# Editing a minibinder against a bacterial DUF86 domain-containing protein

Target, a bacterial DUF86 domain-containing protein: MSEITRQKIFEKLQLLDGYLSNLKQLKKEIKSPEEFLEDFHLYGLAERYLQLSCQVVLDTLNLMIIEEACEKPEDNQEAVSILFRRKVISENLASGLEGMAGFRNILVHEYGEIDRKRVYQYLLEKLELFKDFKKEILNWLKNRSL

Starting binder: SQPMRELRDIMDWALREAREAFDRIQQEDYEAIRDLKTGVAAISIIASLMIDQGEEEAAEAEQ

Predicted complex (target, then binder):
Amino acid sequence: MSEITRQKIFEKLQLLDGYLSNLKQLKKEIKSPEEFLEDFHLYGLAERYLQLSCQVVLDTLNLMIIEEACEKPEDNQEAVSILFRRKVISENLASGLEGMAGFRNILVHEYGEIDRKRVYQYLLEKLELFKDFKKEILNWLKNRSL
Amino acid sequence: SQPMRELRDIMDWALREAREAFDRIQQEDYEAIRDLKTGVAAISIIASLMIDQGEEEAAEAEQ
């Protein structure tokens, strides 16, 4: 593995770790679904860190594509499919990452309005996916250093 | 638990990488300082995962 690529992947994982720490703290502060939907500080911060987390995941996948000398994907969904077919990522992770590129459009409506209900759903459901991602990438890094 | 055992194995790897980097620094290979920094980042990320896993297991035991 290129030392530059290795360093870039660790930098991405550090970013993701920080974003997830913020998202977990935010999740603990929500007293009710109604509070979240009405408080722009809650849904705005959640949307921002979810978007940043999604972007970091996609950036990391593209670095892994380069390191594995895979064919260049036409889009981010193909990148996930390639890494799964090459057995770089598990079926569970690949399934959870399906449609990841569309998450930005899912969280924000046309004209830039935040889809508060979708953001809340992702905050409740997607943190486990990002944790699994960190673990699988760390295992991949470990196995390539042996 | 299986999930915690897996995290311990990853942590063991990260600790060995950091030890190796520091050993190089002690031999005045200061290029290894960046490797040590990377190793510390890995250890921190894995510790976060271990904390989360422990909290999940504690919550499940209370059900």
């Amino acid at each position: 593995m290129s030392e530059i690529t290795r360093q870039k992947i660790f930098e991405k994982l550090q970013l993701l770790d920080g974003y997830l720490s913020n998202l977990k703290q935010l999740k603990k502060e929500i007293k009710s679904p109604e509070e979240f939907l009405e408080d722009f500080h809650l849904y705005g911060l959640a949307e921002r860190y979810l978007q940043l987390s999604c972007q970091v995941v996609l950036d990391t996948l593209n670095l892994m594509i380069i390191e594995e000398a895979c064919e260049k994907p036409e889009d981010n969904q193909e990148a996930v499919s390639i890494l799964f077919r090459r057995k770089v990522i598990s079926e569970n992770l690949a399934s959870g990452l399906e449609g990841m590129a569309g998450f930005r459009n899912i969280l924000v409506h046309e004209y830039g309005e935040i889809d508060r209900k979708r953001v809340y759903q992702y905050l409740l459901e997607k943190l486990e996916l990002f944790k699994d991602f960190k673990k699988e990438i760390l295992n991949w890094l470990k196995n390539r250093s042996l | 638990s299986q999930p915690m055992r897996e995290l311990r194995d990853i942590m063991d790897w990260a600790l060995r990488e950091a030890r190796e980097a520091f050993d190089r620094i002690q031999q005045e290979d200061y290029e290894a300082i960046r490797d040590l920094k990377t190793g510390v980042a890995a250890i921190s990320i894995i510790a976060s995962l271990m904390i989360d896993q422990g909290e999940e297991e504690a919550a499940e035991a209370e059900q």

All structures and binding effects described here were computed, and none was measured.

## Asp9 to Pro and Asp52 to Leu

By the model's reckoning, the variant with Asp9 to Pro and Asp52 to Leu was a weaker binder than the parent sequence, here the starting binder. On the binder's second helix, Asp52 had formed a salt bridge with target Lys24. Leucine lay against target Lys24 and Lys131 but could not pair with their charges. Position 9, on the first helix, only grazed target Lys142, though proline tends to disrupt helices. Either edit could have been responsible, and neither was kept.

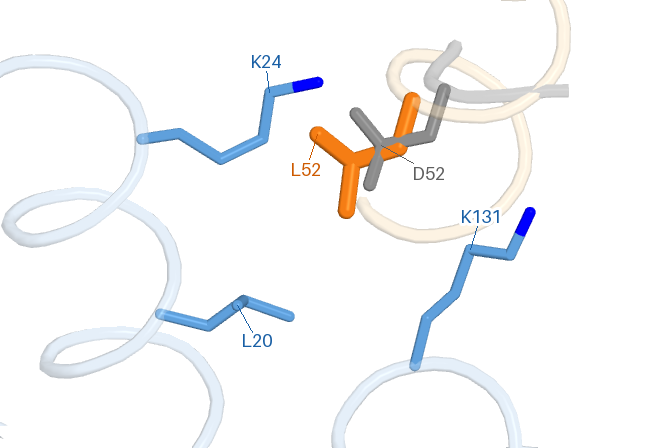
Asp52 to Leu, with the old side chain in gray, the new one in orange, and target Leu20, Lys24 and Lys131 in blue. Here and below, any dashes link polar atoms that lie close in one sampled model; the text follows the consensus of the predictions, so the two can differ.

## Asp52 to Lys

One edit was made to the binder: Asp52 to Lys. The predicted outcome was a large decline in binding, and the edit was dropped. The variant could not be placed reliably on the target. A positive charge had replaced a negative one beside target Lys24 and Lys131, probably turning attraction into repulsion.

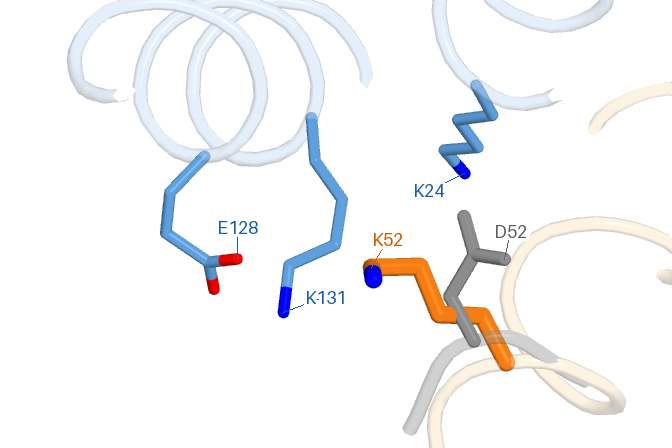
Asp52 to Lys, with target Lys24, Glu128 and Lys131.

## Asp35 to Lys

Our calculations indicated that Asp35 to Lys was roughly neutral toward complex formation. Asp35, on the binder's second helix, had sat near the like charge of target Glu3. Lysine rested against that glutamate without forming a salt bridge, while binder Ile45 lost contact with target Asp17. Removing an apparent repulsion brought no clear gain, and the parent sequence stayed.

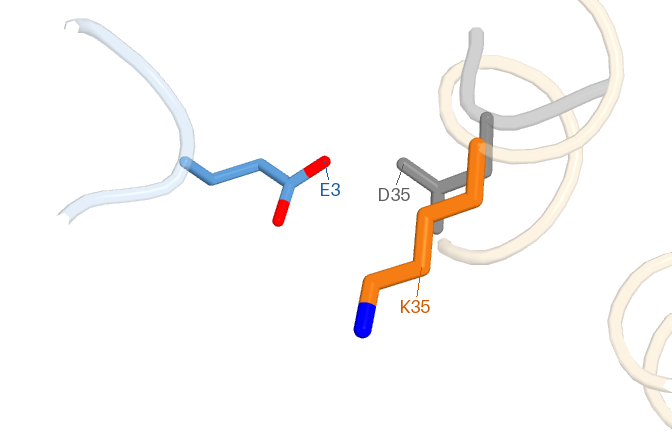
Asp35 to Lys, beside target Glu3.

## Leu49 to Gln and Asp52 to Thr

In the variant with Leu49 to Gln and Asp52 to Thr, the predicted interaction was greatly weakened, and no dependable bound arrangement emerged. Binder Leu49 had nestled against target Lys131, Lys134 and Lys135, whose long carbon chains can offer a nonpolar surface. Polar glutamine may have suited that surface poorly, and threonine lacked the charge to pair with target Lys24. Both edits were discarded.

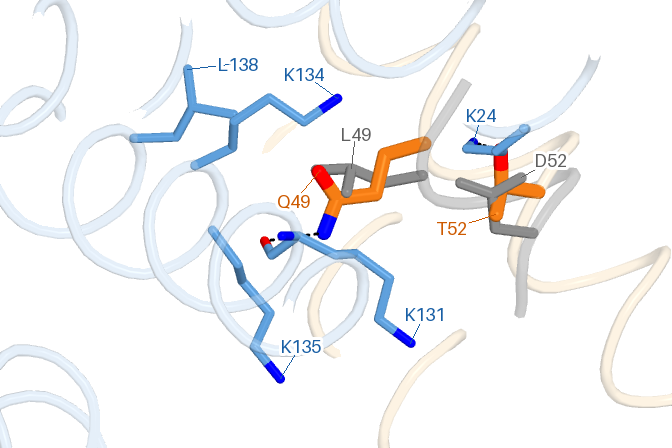
Leu49 to Gln and Asp52 to Thr, with target Lys24, Lys131, Lys134, Lys135 and Leu138.

## Thr38 to Glu

The model judged the Thr38 to Glu variant a stronger binder than the parent sequence. Threonine, on the binder's second helix, had touched target Phe10. The longer glutamate kept that contact and reached target Arg6, adding a salt bridge that plausibly explained the gain. Binder Ile45 also met target Lys134, and binder Asp35 was no longer close to target Glu3. This variant became the parent sequence.

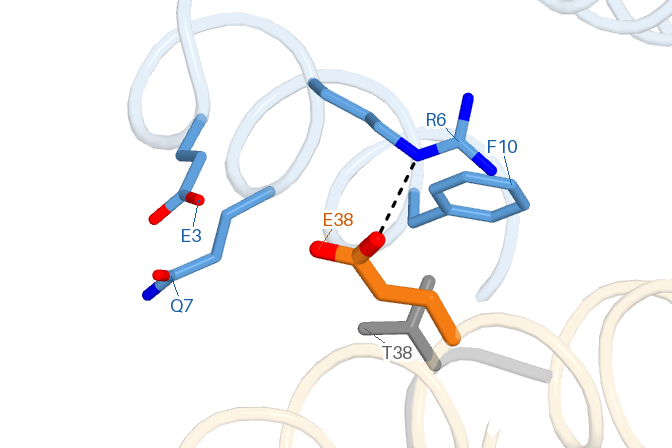
Thr38 to Glu, with target Glu3, Arg6, Gln7 and Phe10.

## Ile45 to His and Asp52 to Tyr

Two edits were made together: Ile45 to His and Asp52 to Tyr. Predicted binding fell steeply, and the binder's placement became uncertain. Binder Ile45 had occupied a central spot among target Leu13, Gln14, Asp17, Lys134 and Leu138, where a polar ring may have fitted badly. Tyrosine also gave up the charge that had paired with target Lys24. Neither edit was retained.

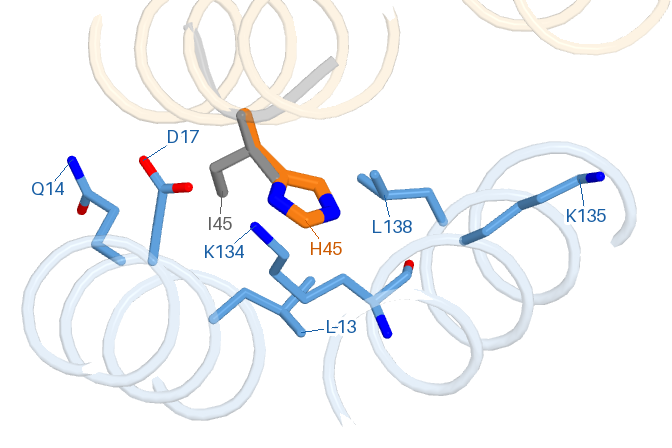
Ile45 to His, laid onto the parent's pose, with target Leu13, Gln14, Asp17, Lys134, Lys135 and Leu138.

## Glu6 to Lys and Glu55 to Lys

Our calculations indicated that Glu6 to Lys with Glu55 to Lys strongly disfavored complex formation. Binder Glu6 had formed a salt bridge with target Lys135, and binder Glu55 had brushed target Lys24. Neither new lysine held a stable contact, and binder Ser48 lost its hydrogen bond to target Asp17. The target's lysines probably repelled the added positive charges, and the pair was set aside.

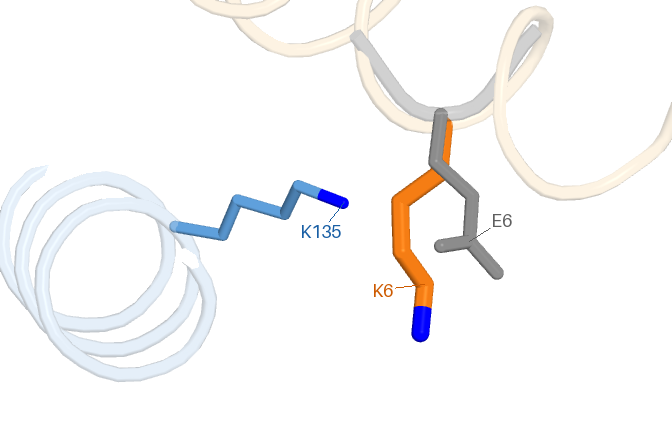
Glu6 to Lys, with target Lys135.

## Arg34 to Gln and Ala41 to Ile

In the variant with Arg34 to Gln and Ala41 to Ile, the modelled interaction was strengthened. Both edits lay on the second helix, where glutamine preserved arginine's contact with target Gln7. Alanine had reached only target Gln14, whereas isoleucine also met target Phe10.

Covering that aromatic ring may have outweighed losses elsewhere, including binder Ser48's hydrogen bond to target Asp17 and binder Leu49's contact with target Lys134. Removing arginine's charge could also have helped, since neither edit was tested alone. Both entered the parent sequence.

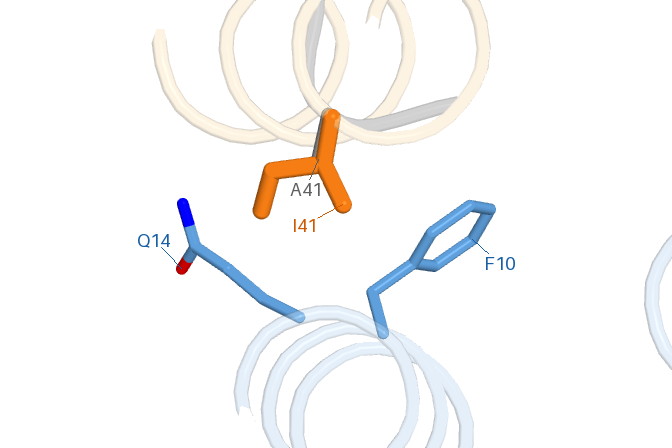
Ala41 to Ile, with target Phe10 and Gln14.

## Ile41 to Arg and Ala42 to Ile

By the model's estimate, the variant with Ile41 to Arg and Ala42 to Ile bound far more weakly than the parent sequence. Arginine kept target Gln14 but lost Phe10, while the new isoleucine pressed against target Phe10 and Leu138, which alanine had only skimmed. Binder Gln34 lost target Gln7, and binder Glu38 no longer lay against target Arg6. Lost nonpolar contact at 41 or crowding at 42 may have unsettled the helix. Neither edit was kept.

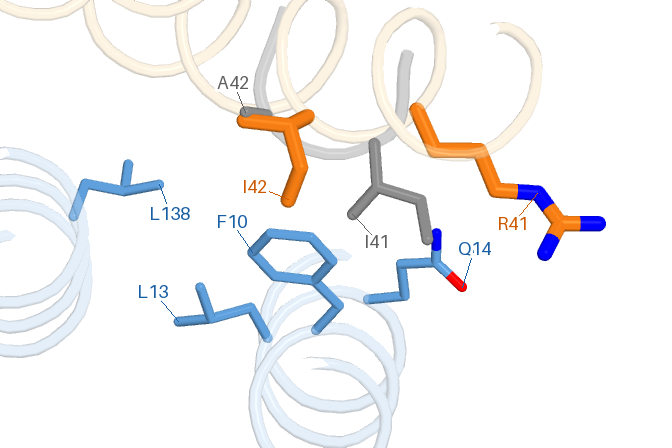
Ile41 to Arg and Ala42 to Ile, with target Phe10, Leu13, Gln14 and Leu138.

## Glu6 to Met and Asp9 to Gly

The binder's first helix received two edits: Glu6 to Met and Asp9 to Gly. The computed outcome was a large decline in binding. The salt bridge to target Lys135 disappeared and the binder shifted, bringing methionine against target Gln7, Phe10 and Glu11. This suggested that Glu6 had helped orient the binder, although flexible glycine could also have loosened the helix. The parent sequence was retained.

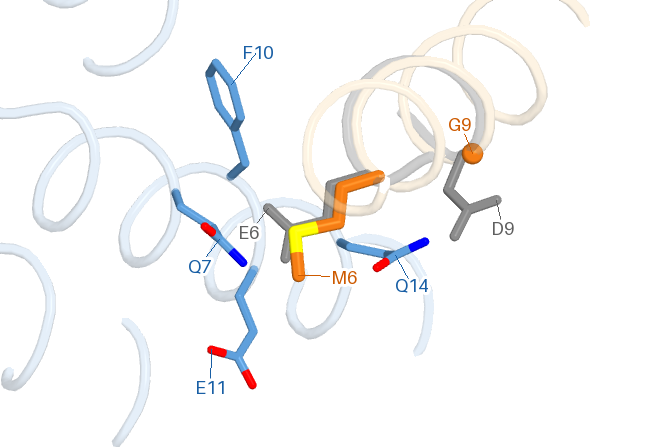
Glu6 to Met and Asp9 to Gly, with the old binder laid onto the new pose beside target Gln7, Phe10, Glu11 and Gln14.

## Ile41 to Val and Ala42 to Ser

According to our calculations, Ile41 to Val with Ala42 to Ser disfavored complex formation. Valine still touched target Phe10 and Gln14, and serine, like alanine, made only glancing contact with target Phe10 and Leu138. Binder Glu38 lost its packing against target Arg6. These modest changes left the cause unclear, though less nonpolar surface near Phe10 was one possibility. The edits were dropped.

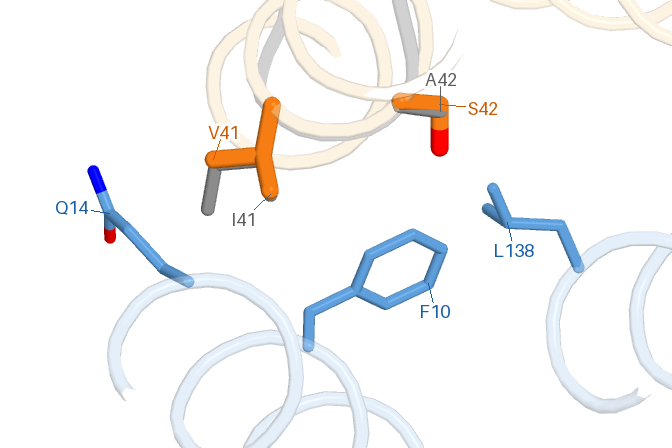
Ile41 to Val and Ala42 to Ser, with target Phe10, Gln14 and Leu138.

## Glu56 to Met

In the Glu56 to Met variant, the predicted interaction was essentially preserved. Late in the binder's second helix, glutamate had paired with target Lys131 while sitting near the like charge of target Glu128. Methionine made no lasting contact, so the lost attraction and the relieved repulsion may have cancelled. The parent sequence kept Glu56.

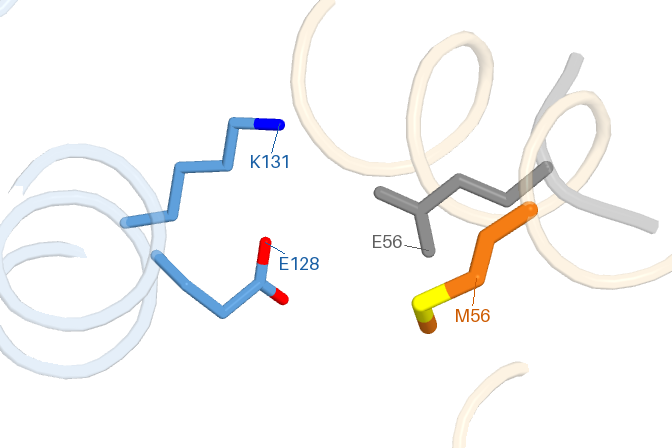
Glu56 to Met, with target Glu128 and Lys131.

## Ile45 to Val and Ile46 to Thr

The model rated the variant with Ile45 to Val and Ile46 to Thr a stronger binder than the parent sequence. Valine retained the contacts with target Leu13, Asp17, Lys134 and Leu138, and position 46 still only grazed Leu138. Nearby, binder Ser48 regained its hydrogen bond to target Asp17, and binder Leu49 again met target Lys134. The smaller side chains may have let the helix settle more snugly, though their separate contributions were unknown. Both were carried forward.

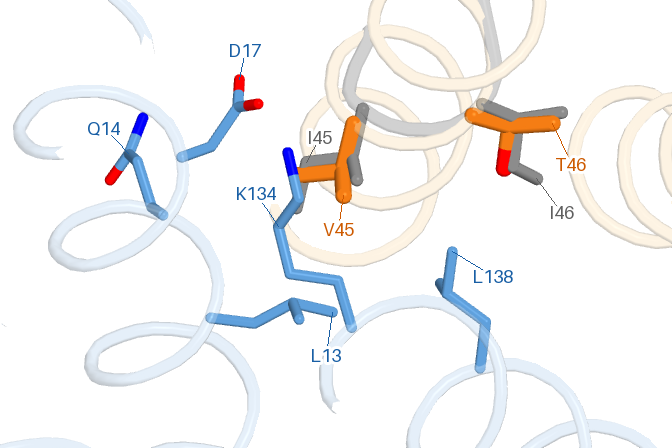
Ile45 to Val and Ile46 to Thr, with target Leu13, Gln14, Asp17, Lys134 and Leu138.

## Leu7 to Asp and Trp13 to Gln

Leu7 to Asp and Trp13 to Gln were introduced into the first helix. The predicted result was a sharp drop in binding. Tryptophan had covered target Leu141 and Lys142 and hydrogen-bonded to Ser145, whereas glutamine held only Lys142. Aspartate exchanged leucine's packing against target Lys135 for a salt bridge. That bridge and the contacts gained elsewhere apparently could not replace the lost nonpolar surface, and the pair was discarded.

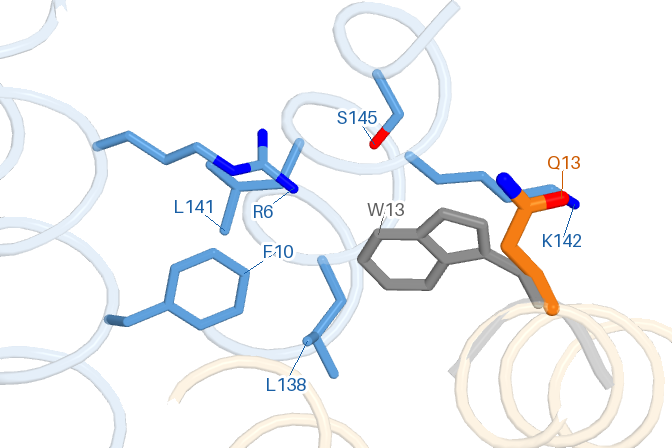
Trp13 to Gln, with target Arg6, Phe10, Leu138, Leu141, Lys142 and Ser145.

## Val45 to Arg and Asp52 to Glu

Our calculations indicated that Val45 to Arg with Asp52 to Glu heavily disfavored complex formation, leaving no trustworthy bound structure. Arginine was probably too long and polar for valine's place between target Leu13 and Leu138. Glutamate preserved the charge facing target Lys24, but its extra length could also have mattered. The parent sequence was unchanged.

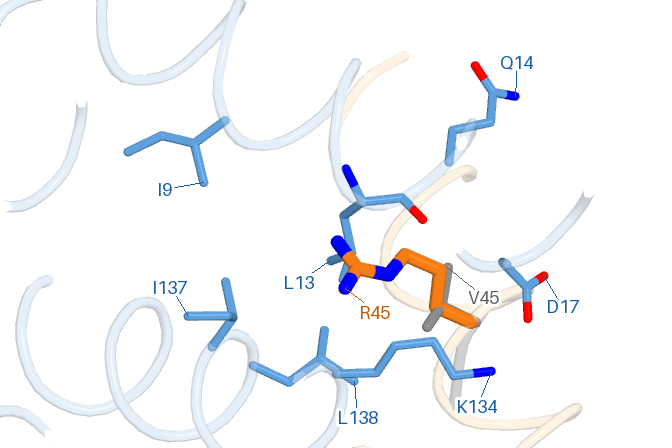
Val45 to Arg, laid onto the parent's pose, with target residues including Leu13, Asp17, Lys134 and Leu138.

## Glu38 to Lys and Ser48 to Thr

In the variant with Glu38 to Lys and Ser48 to Thr, the computed interaction was weakened. Lysine still touched target Phe10 but formed its salt bridge with target Glu3 instead of Arg6, and binder Glu17 lost its own bridge to Arg6. Threonine maintained the hydrogen bond to target Asp17. Losing both bridges to Arg6 seemed the likelier cause, although the edits were not separated. Neither was kept.

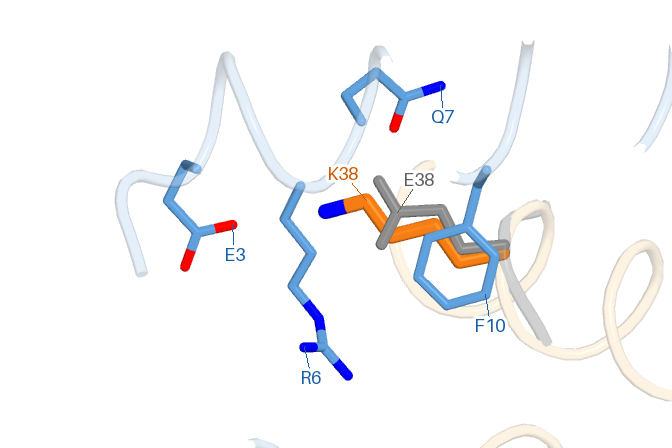
Glu38 to Lys, with target Glu3, Arg6, Gln7 and Phe10.

## Val45 to Lys and Glu56 to Asp

By the model's reckoning, the variant with Val45 to Lys and Glu56 to Asp was a much weaker binder than the parent sequence, and its position on the target was unresolved. Since binder position 56 had tolerated methionine, suspicion fell mainly on lysine, which put a long, charged side chain where valine had met target Leu13 and Leu138. Both edits were left behind.

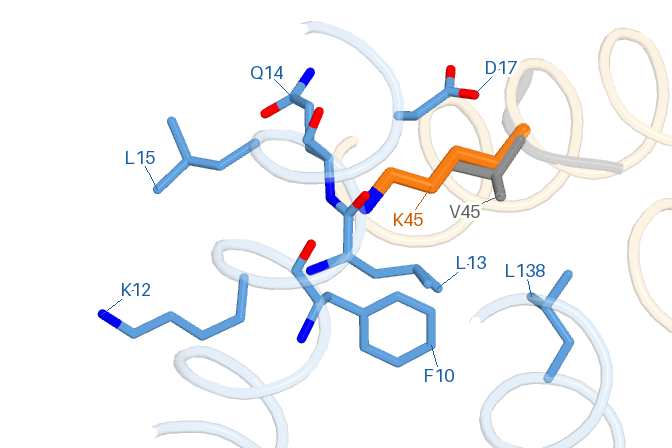
Val45 to Lys, laid onto the parent's pose, with target residues including Leu13, Gln14, Asp17 and Leu138.

## The resulting design

The best design overall combined Arg34 to Gln, Thr38 to Glu, Ala41 to Ile, Ile45 to Val and Ile46 to Thr. It was predicted to bind far better than the starting binder, with a confidently modelled interface.

Final binder: SQPMRELRDIMDWALREAREAFDRIQQEDYEAIQDLKEGVIAISVTASLMIDQGEEEAAEAEQ

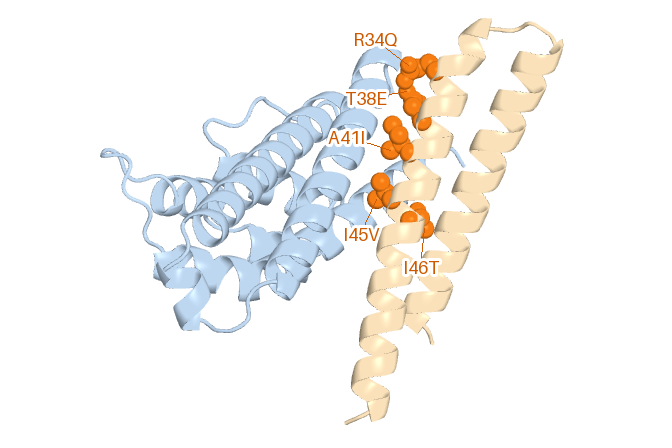
The final complex, with the target in pale blue, the binder in pale orange and the side chains that differ from the start as orange spheres.

## What this target wants from a binder

The predictions favored a nonpolar center of well-matched size. On the binder's second helix, this meant isoleucine at 41 against target Phe10, alanine at 42, compact valine at 45 against target Leu13 and Leu138, and leucine at 49 along the target's lysines. On the first helix, Leu7, Ile10 and the large ring of Trp13 covered the target from Lys135 to Ser145.

Around that center, they favored acidic binder residues: Glu17 and Glu38 for target Arg6, Glu6 for target Lys135, and Asp52 and Glu55 for target Lys24. Neutral polar side chains suited binder positions 34, 46 and 48, while 35 and 56 each tolerated a substitution.

The predictions argued against lysine at binder positions 6, 38, 52 and 55, bulky polar or charged residues at 41 and 45, loss of nonpolar surface at 7, 13 and 49, and helix-weakening residues at 9. Apart from lysine at 52, these warnings came from paired edits, so the blame at any one position remained an inference.